# Antibody Fv substitutions against a Xanthomonadaceae DUF2726 domain-containing protein

Target, a DUF2726 domain-containing protein from Xanthomonadaceae: MYREFVMSSLTADLKANGYAVLTSPSDDVDWIVSKPNVQPFAVEFRSYKNLRYFLDSPYSKGRRKARVLGKALPIYCVGVDSDDERIAVDRGLIRKLGSYASQLKLKEYVAA

Starting Fv, numbered sequentially along each chain: VH: QVQLKESGPDLVQPSQTLSLTCTVSGFSLTDYDVHWVRQPPGKGLEWVGTLWDDGDAYYNSALKSRLSISRDTSKNQVFLKLSSLETEDTAMYYCTRDSYGDSSSGHFGYWGQGTSVTVSS VL: DIQMTQTTSSLSASLGDRVTFSCRASQDTYFMLNWYQQKPDGTVKLLIFYATSLQSGVPSRFSGSGSGTDYSLTIANLEQEDFATYFCQQTFYTPFTFGSGTKLEIK

Predicted structure:
């Protein structure tokens, strides 16, 4: 429920900002995201009972690659705590989206 | 300055193995992907395969059974081997570097001059 | 495999003209579409990537546009060095296929 709501909301916001969002054909990642003039990237959603584990993990650091579609793409993670209805976002994704990060409400969940 | 240069035989016979070398400078093979692209006379460009920055290779499925791409990072060289040659393998062969160092994009930002290969008996 | 179609094999134009090259993909490429220039001597260079991004060192008279399956390259104010063959390429997934090219000839 909450994971699906987050995915639906982020998809709508990304599309409103000119991004194409494709459900990945590979089980390794959830989305391929692209926009004119922007390097394409992958997104995965991971479930956590405590988002501090996500923030302390390599999955929040924005330095990973995924091999999909015969290419290596940057991959960013959104950590989802469905019990508390919160997300935390890979800092690399925040940098990638730039000014659109606030429009996507992503800054609400980037806790230090 | 980023440079790539292809070298190898200009004439080979059918059934033999083509061996080409791409010598690179201005970047590390462990940081960037290198691609091979070919162009038969009077025809368009065809992607042959990719050597990823970790040394794994990925091939065009039409050529995969005859194709090997590898490297020697200490010599700044990428190798293409194409076995069981046919006259249809006659082409200009190019090596190119991917534009990005931290992810493969599949776009060929830097090109060698190309080397002409003729497959004829 | 994704087929890339450039239906026009050649265009004629004069210095100073504006020309547009068309490219159609057999399926959506999600802006992962590049343009290349090949000179008569066989040298190739990347012009446009991700549909609209200008490669470093490419003059601003070159621009890219399009989405979905239909993409275009435009050259404004044609110069002598622009008379070459232009290829589109999809980079959505392998094999990274190219169009057959459109040759730009001086009128």
């Amino acid at each position: 429920m909450y994971r699906e709501f987050v995915m639906s909301s982020l998809t709508a916001d990304l599309k409103a900002n000119g991004y194409a969002v494709l459900t990945s054909p590979s089980d390794d990642v959830d989305w391929i995201v692209s926009k004119p003039n922007v390097q394409p990237f992958a997104v995965e959603f991971r479930s956590y009972k405590n988002l501090r584990y996500f923030l302390d993990s390599p999955y929040s650091k924005g330095r990973r690659k995924a091999r999909v579609l015969g290419k290596a793409l940057p991959i960013y993670c959104v950590g989802v705590d469905s019990d508390d209805e919160r997300i935390a976002v890979d800092r690399g994704l925040i940098r990638k989206l730039g000014s659109y990060a606030s429009q996507l409400k992503l800054k609400e969940y980037v806790a230090a | 300055q980023v440079q790539l240069k292809e070298s190898g035989p200009d004439l080979v016979q059918p059934s033999q193995t083509l061996s080409l070398t791409c010598t690179v400078s201005g970047f590390s093979l462990t940081d960037y992907d290198v691609h091979w692209v070919r162009q038969p006379p009077g025809k368009g460009l065809e992607w042959v395969g990719t050597l990823w920055d970790d040394g794994d290779a990925y091939y065009n499925s039409a050529l995969k059974s005859r194709l090997s791409i590898s490297r020697d990072t200490s010599k700044n060289q990428v190798f293409l081997k194409l076995s069981s040659l046919e006259t249809e393998d006659t082409a200009m062969y190019y090596c190119t570097r991917d534009s990005y160092g931290d992810s493969s994009s599949g776009h060929f930002g830097y090109w060698g001059q190309g080397t002409s290969v003729t497959v004829s008996s | 495999d994704i087929q890339m179609t450039q239906t026009t094999s050649s265009l004629s134009a004069s210095l100073g003209d504006r020309v547009t090259f068309s490219c159609r993909a057999s399926q959506d490429t999600y802006f992962m579409l590049n343009w290349y220039q090949q000179k008569p001597d066989g040298t190739v260079k990347l012009l446009i990537f991700y549909a609209t991004s200008l490669q470093s060192g490419v003059p601003s008279r070159f621009s890219g546009s399009g989405s979905g399956t239909d993409y275009s390259l435009t050259i404004a104010n044609l110069e002598q060095e622009d008379f070459a063959t232009y290829f589109c390429q999809q980079t959505f997934y392998t094999p990274f296929t190219f169009g057959s090219g459109t040759k730009l000839e001086i009128k």

All structures, and all gains or losses in binding, were computed rather than measured.

## Light-chain aromatics and accompanying heavy-chain sites

Trial 1 combined heavy S105G with light Y30F. Heavy S105 grazed target K71, while light Y30 packed against target L22 and hydrogen-bonded through its backbone to target S34. With both installed, the Fv was predicted to be an inferior binder. No reliable complex emerged, so the contacts offered no explanation, and the parent sequence was kept.

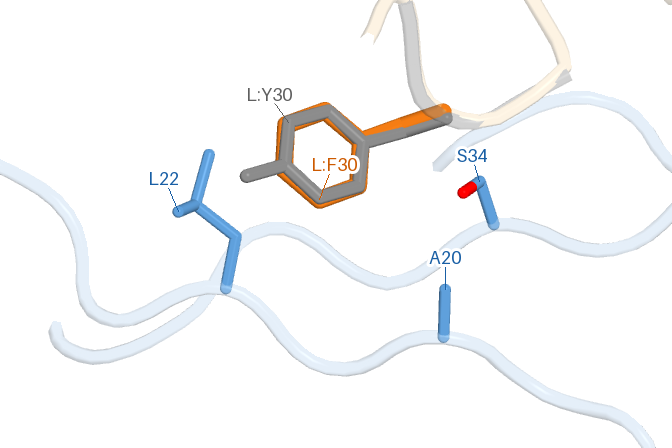
Light Y30F near target A20, L22 and S34, with the old side chain gray, the new one orange and target residues blue. Throughout, dashed lines are the polar contacts of just the one model drawn; the text goes by what most predictions agree on, which may be fewer bonds.

Trial 2 tested light Y50L/F96L. Light Y50 lay along target N37, V38, Q39 and P40, with a main-chain hydrogen bond to N37, and light F96 rested on target K71. The pair was assessed as probably a far worse binder, with no dependable placement. Leucine may have been a poor replacement for a broad, flat ring at either site.

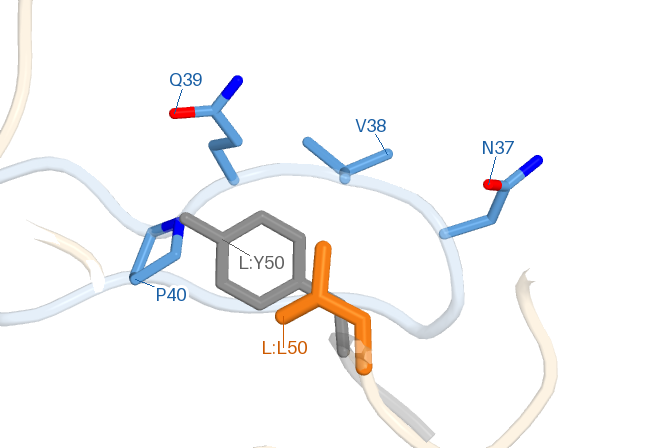
Light Y50L beside target N37, V38, Q39 and P40.

Trial 3 introduced light F31M/F96V. Light F31 covered target A20, K35 and P36, and light F96 contacted target K71. According to the prediction, these substitutions made the Fv much worse at holding the target. Its position was again uncertain. Both replacements were hydrophobic, suggesting that shape also mattered at one or both sites.

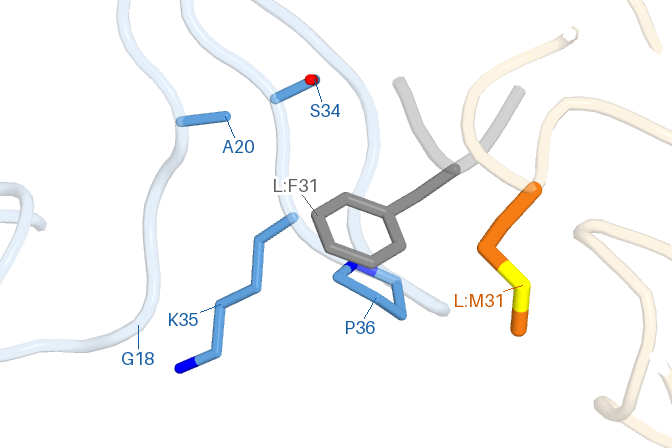
Light F31M with target G18, A20, S34, K35 and P36.

Trial 4 made the single substitution light Y30D, at the tyrosine that contacted target L22 and S34. With aspartate installed, the Fv was predicted to be a far inferior binder, and no convincing complex formed. A short, charged side chain probably suited the nonpolar L22 surface poorly.

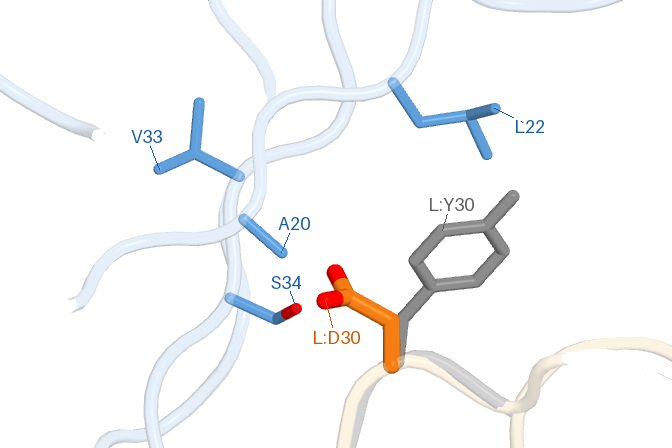
Light Y30D, laid onto the parent's pose, with target A20, L22, V33 and S34.

Trial 5 combined heavy D54N/S104D with light F31L. Heavy D54 formed a salt bridge with target R67, heavy S104 shared a main-chain hydrogen bond with target A72, and light F31 lay against target A20, K35 and P36. The computed verdict was a much weaker binder, without a settled orientation. The lost charge, the added charge or the missing ring could each have contributed.

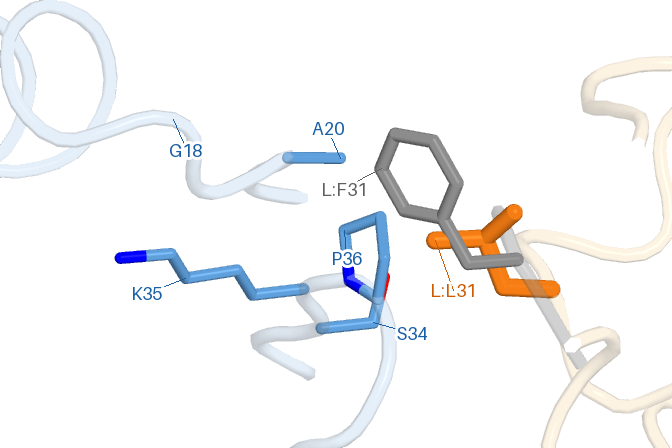
Light F31L among target G18, A20, S34, K35 and P36.

## CDR-H2, CDR-H3 and CDR-L1

Trial 6 tested heavy W52E, replacing a tryptophan that packed against target R67 and G70. According to the prediction, it left the Fv about as good at holding the target. The glutamate formed a salt bridge with R67, but heavy D54 and D56 lost theirs, and heavy Y58 shifted its packing from G70 to R67. The new acid apparently displaced existing partners of the arginine, bringing no net gain. The parent sequence was retained.

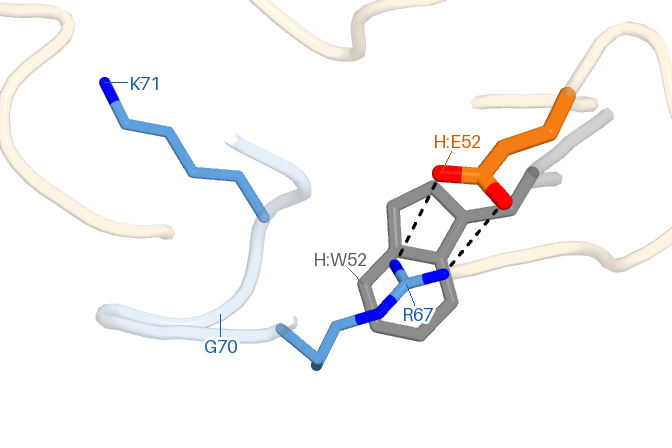
Heavy W52E next to target R67, G70 and K71.

Trial 7 paired heavy D102T with light F31L. The backbone of heavy D102 hydrogen-bonded to target K65, and light F31 covered target A20, K35 and P36. With these installed, the Fv was expected to be a far inferior binder, and it could not be placed reliably. Every variant lacking light F31 had now fared badly, hinting that its ring mattered, although it was never replaced alone.

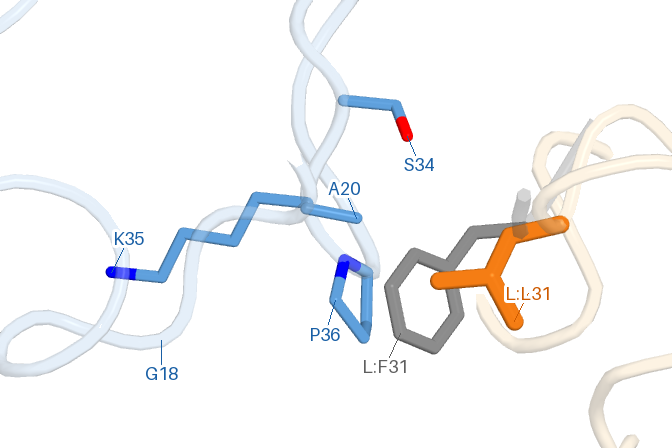
Light F31L and the surrounding target residues G18, A20, S34, K35 and P36.

Trial 8 introduced heavy W52F/S103Y/S104P. Heavy W52 contacted target R67 and G70, heavy S103 hydrogen-bonded to target Q39, and heavy S104 paired with the backbone of target A72. The combination was judged probably a far worse binder and gave no trustworthy complex. Proline lacks a backbone amide hydrogen and restricts loop shape, so it may have disrupted the A72 pairing, but its effect was not isolated.

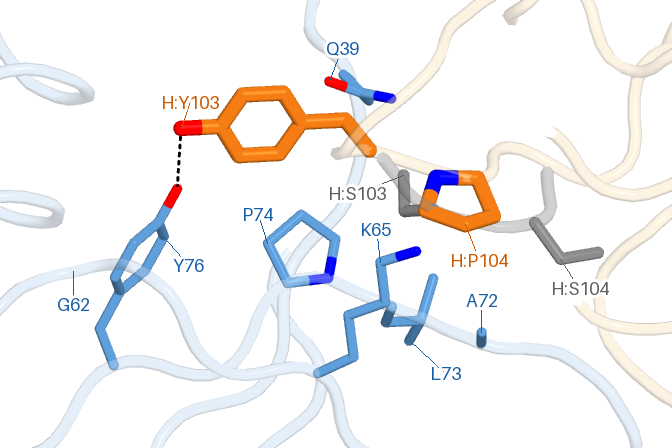
Heavy S103Y/S104P with target Q39, G62, K65, A72, L73, P74 and Y76.

## CDR-L3, CDR-H3 and nearby sites

Trial 9 tested light Y93A, at a tyrosine that leaned on target L69. According to the prediction, it made the Fv better at holding the target. Alanine still reached L69, while heavy W52 gained packing on target K71 and heavy D56 on target R67. The ring was apparently dispensable, and its removal may have let the heavy chain settle closer. This variant became the parent sequence.

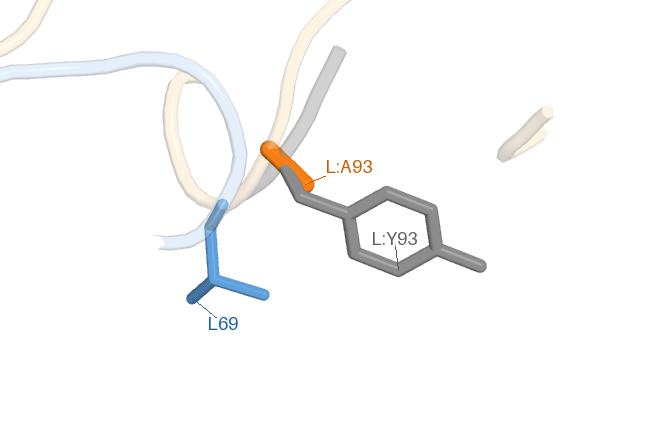
Light Y93A beside target L69.

Trial 10 introduced heavy D102G/S103Y/S105G. In the new parent sequence these residues made only marginal contacts: heavy D102 with target Q39 and K65, heavy S103 with those and target A72, L73 and P74, and heavy S105 with target K71 and A72. With all three installed, the Fv was predicted to be a superior binder and became the parent sequence.

Heavy Y103 packed against target K65, L73 and P74, the backbone of heavy G102 hydrogen-bonded to K65, and heavy G105 only brushed K71. Elsewhere, heavy D53 gained a salt bridge with target R67, heavy W52 packed on target G70, and light M32 on target K71. Light A93 and T94 lost their hold on target L69, and heavy D56 its packing on R67. The glycines may have helped the loop seat the ring on a largely nonpolar patch, though no substitution could be credited alone.

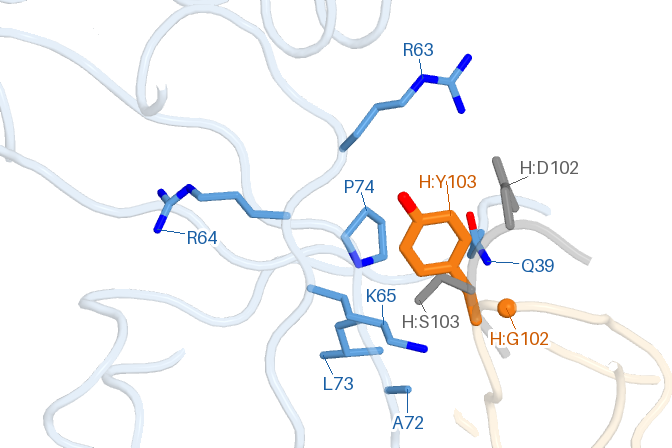
Heavy D102G/S103Y with target Q39, R63, R64, K65, A72, L73 and P74.

Trial 11 combined heavy Y103N with light T94M. Heavy Y103 covered target K65, L73 and P74, whereas light T94 only skimmed target L69 and G70. The computed assessment was a much worse binder. Heavy N103 made a main-chain hydrogen bond with target A72, and light M94 packed on G70. However, the ring's packing disappeared, along with the heavy D53 salt bridge to target R67, heavy Y58 packing on G70 and a hydrogen bond from heavy S104 to A72. Losing the ring plausibly unsettled the region, although the methionine may have contributed.

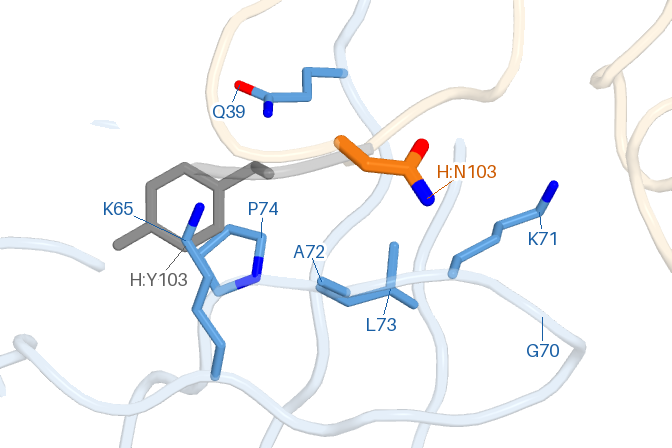
Heavy Y103N with target Q39, K65, G70, K71, A72, L73 and P74.

Trial 12 paired heavy Y103F with light T52A. Heavy Y103 lay on target K65, L73 and P74, and light T52 hydrogen-bonded to the backbone of target N37. According to the prediction, the pair made the Fv neither clearly better nor worse at holding the target. Phenylalanine kept the same packing, while alanine scarcely reached N37. Neither hydroxyl therefore seemed essential. The parent sequence was unchanged.

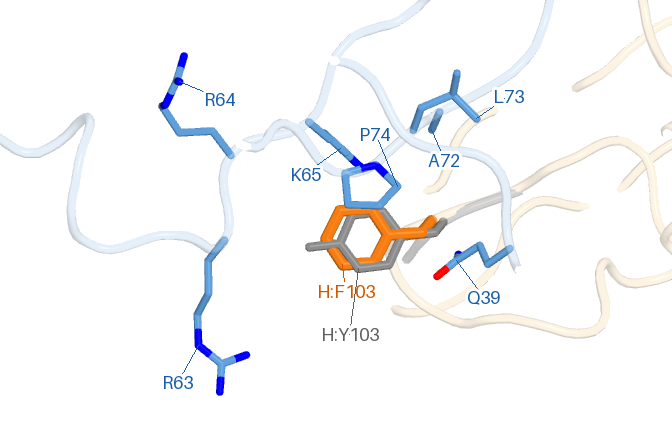
Heavy Y103F with target Q39, R63, R64, K65, A72, L73 and P74.

Trial 13 combined heavy S104D with light F96L. Heavy S104 engaged the backbone of target A72 through both its main chain and its side chain, and light F96 now rested on target G70. With both installed, the Fv was predicted to be a far inferior binder, lacking a well-defined complex. Aspartate cannot ordinarily donate a hydrogen bond as serine does, but the missing ring was an equally possible cause.

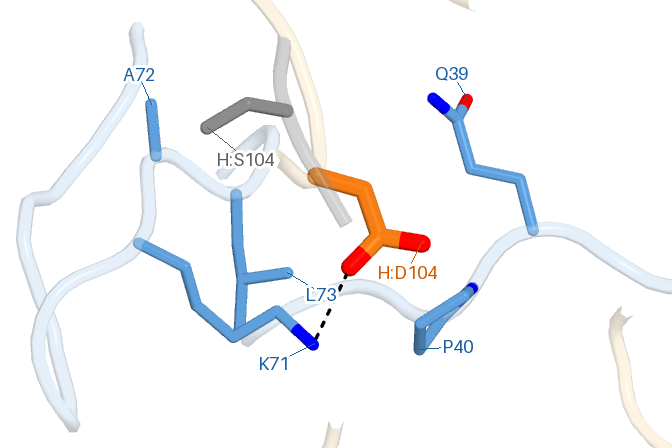
Heavy S104D near target Q39, P40, K71, A72 and L73.

Trial 14 tested heavy S104L alone, replacing the serine bonded to target A72. The variant was rated as probably a far worse binder, with no credible placement. This isolated position 104 as sensitive. Together with the aspartate and proline variants, it suggested a need for a small hydrogen-bond donor close to the target backbone.

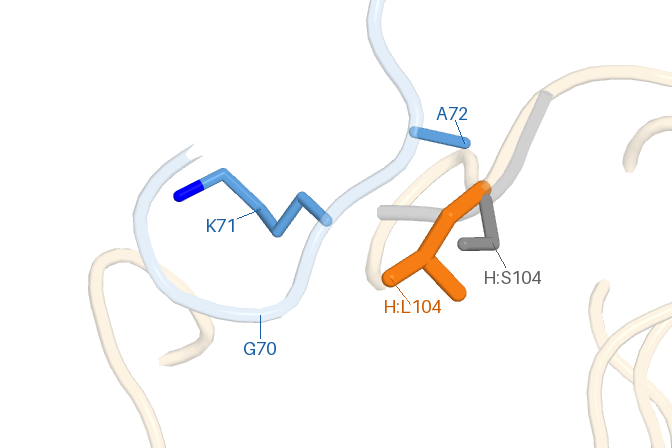
Heavy S104L against target G70, K71 and A72.

## Heavy-chain tyrosines in CDR-H2 and CDR-H3

Trial 15 introduced heavy Y58D/Y100Q. Heavy Y58 packed against target G70, and heavy Y100 had no persistent target contact. According to the prediction, the pair made the Fv better at holding the target, and it became the parent sequence. Heavy Q100 hydrogen-bonded to target Q39, while heavy D58 made only glancing contact with G70. The new bond may have outweighed the lost packing, but the substitutions were not tested separately.

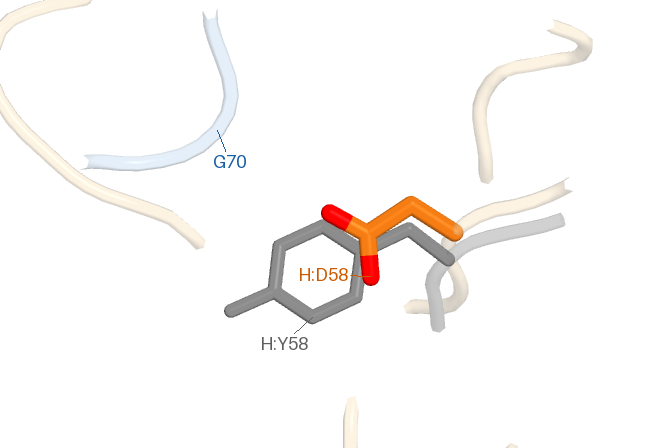
Heavy Y58D near target G70.

## The resulting Fv

The best design carried heavy Y58D/Y100Q/D102G/S103Y/S105G and light Y93A. It was predicted to bind far better than the starting Fv, with a confidently modelled interface.

Its sequence was: VH: QVQLKESGPDLVQPSQTLSLTCTVSGFSLTDYDVHWVRQPPGKGLEWVGTLWDDGDADYNSALKSRLSISRDTSKNQVFLKLSSLETEDTAMYYCTRDSQGGYSGGHFGYWGQGTSVTVSS VL: DIQMTQTTSSLSASLGDRVTFSCRASQDTYFMLNWYQQKPDGTVKLLIFYATSLQSGVPSRFSGSGSGTDYSLTIANLEQEDFATYFCQQTFATPFTFGSGTKLEIK

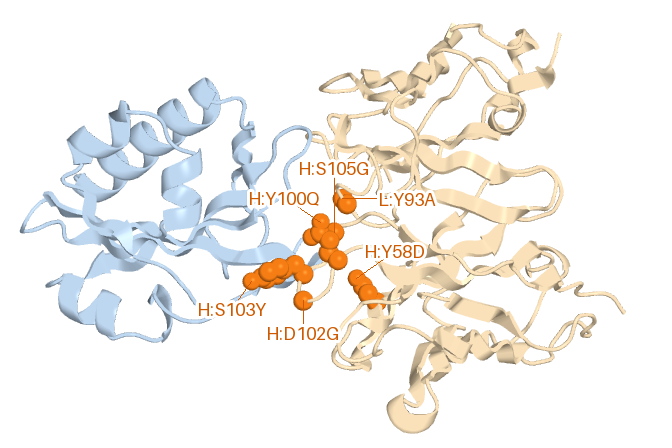
The final complex, with the target pale blue, the Fv pale orange and side chains that differ from the start shown as orange spheres.

## What the predictions favored

On the heavy chain, the predictions favored a small polar serine at 104 against the backbone of target A72, and an aromatic ring, tyrosine or phenylalanine, at 103 over target K65, L73 and P74. Glycines at heavy 102 and 105 and a glutamine at heavy 100, facing target Q39, accompanied the gains. Acidic residues met the basic patch, with heavy D53 pairing with target K65, and heavy D54 and D56 with target R67. Heavy W52 packed there too, and exchanging it for another acid brought no benefit.

On the light chain, the predictions favored keeping Y30 on target L22, F31 on K35 and P36, Y50 along N37 to P40, and F96 on G70, although only position 30 among these was tested alone. Light F92 on target L22 and L69 went untested, while light 93 did better with alanine than tyrosine. The clearest changes to avoid were aspartate at light 30 and leucine at heavy 104. Evidence from combined substitutions also argued against aspartate or proline at heavy 104, asparagine at heavy 103, and aliphatic replacements for the rings at light 31, 50 and 96.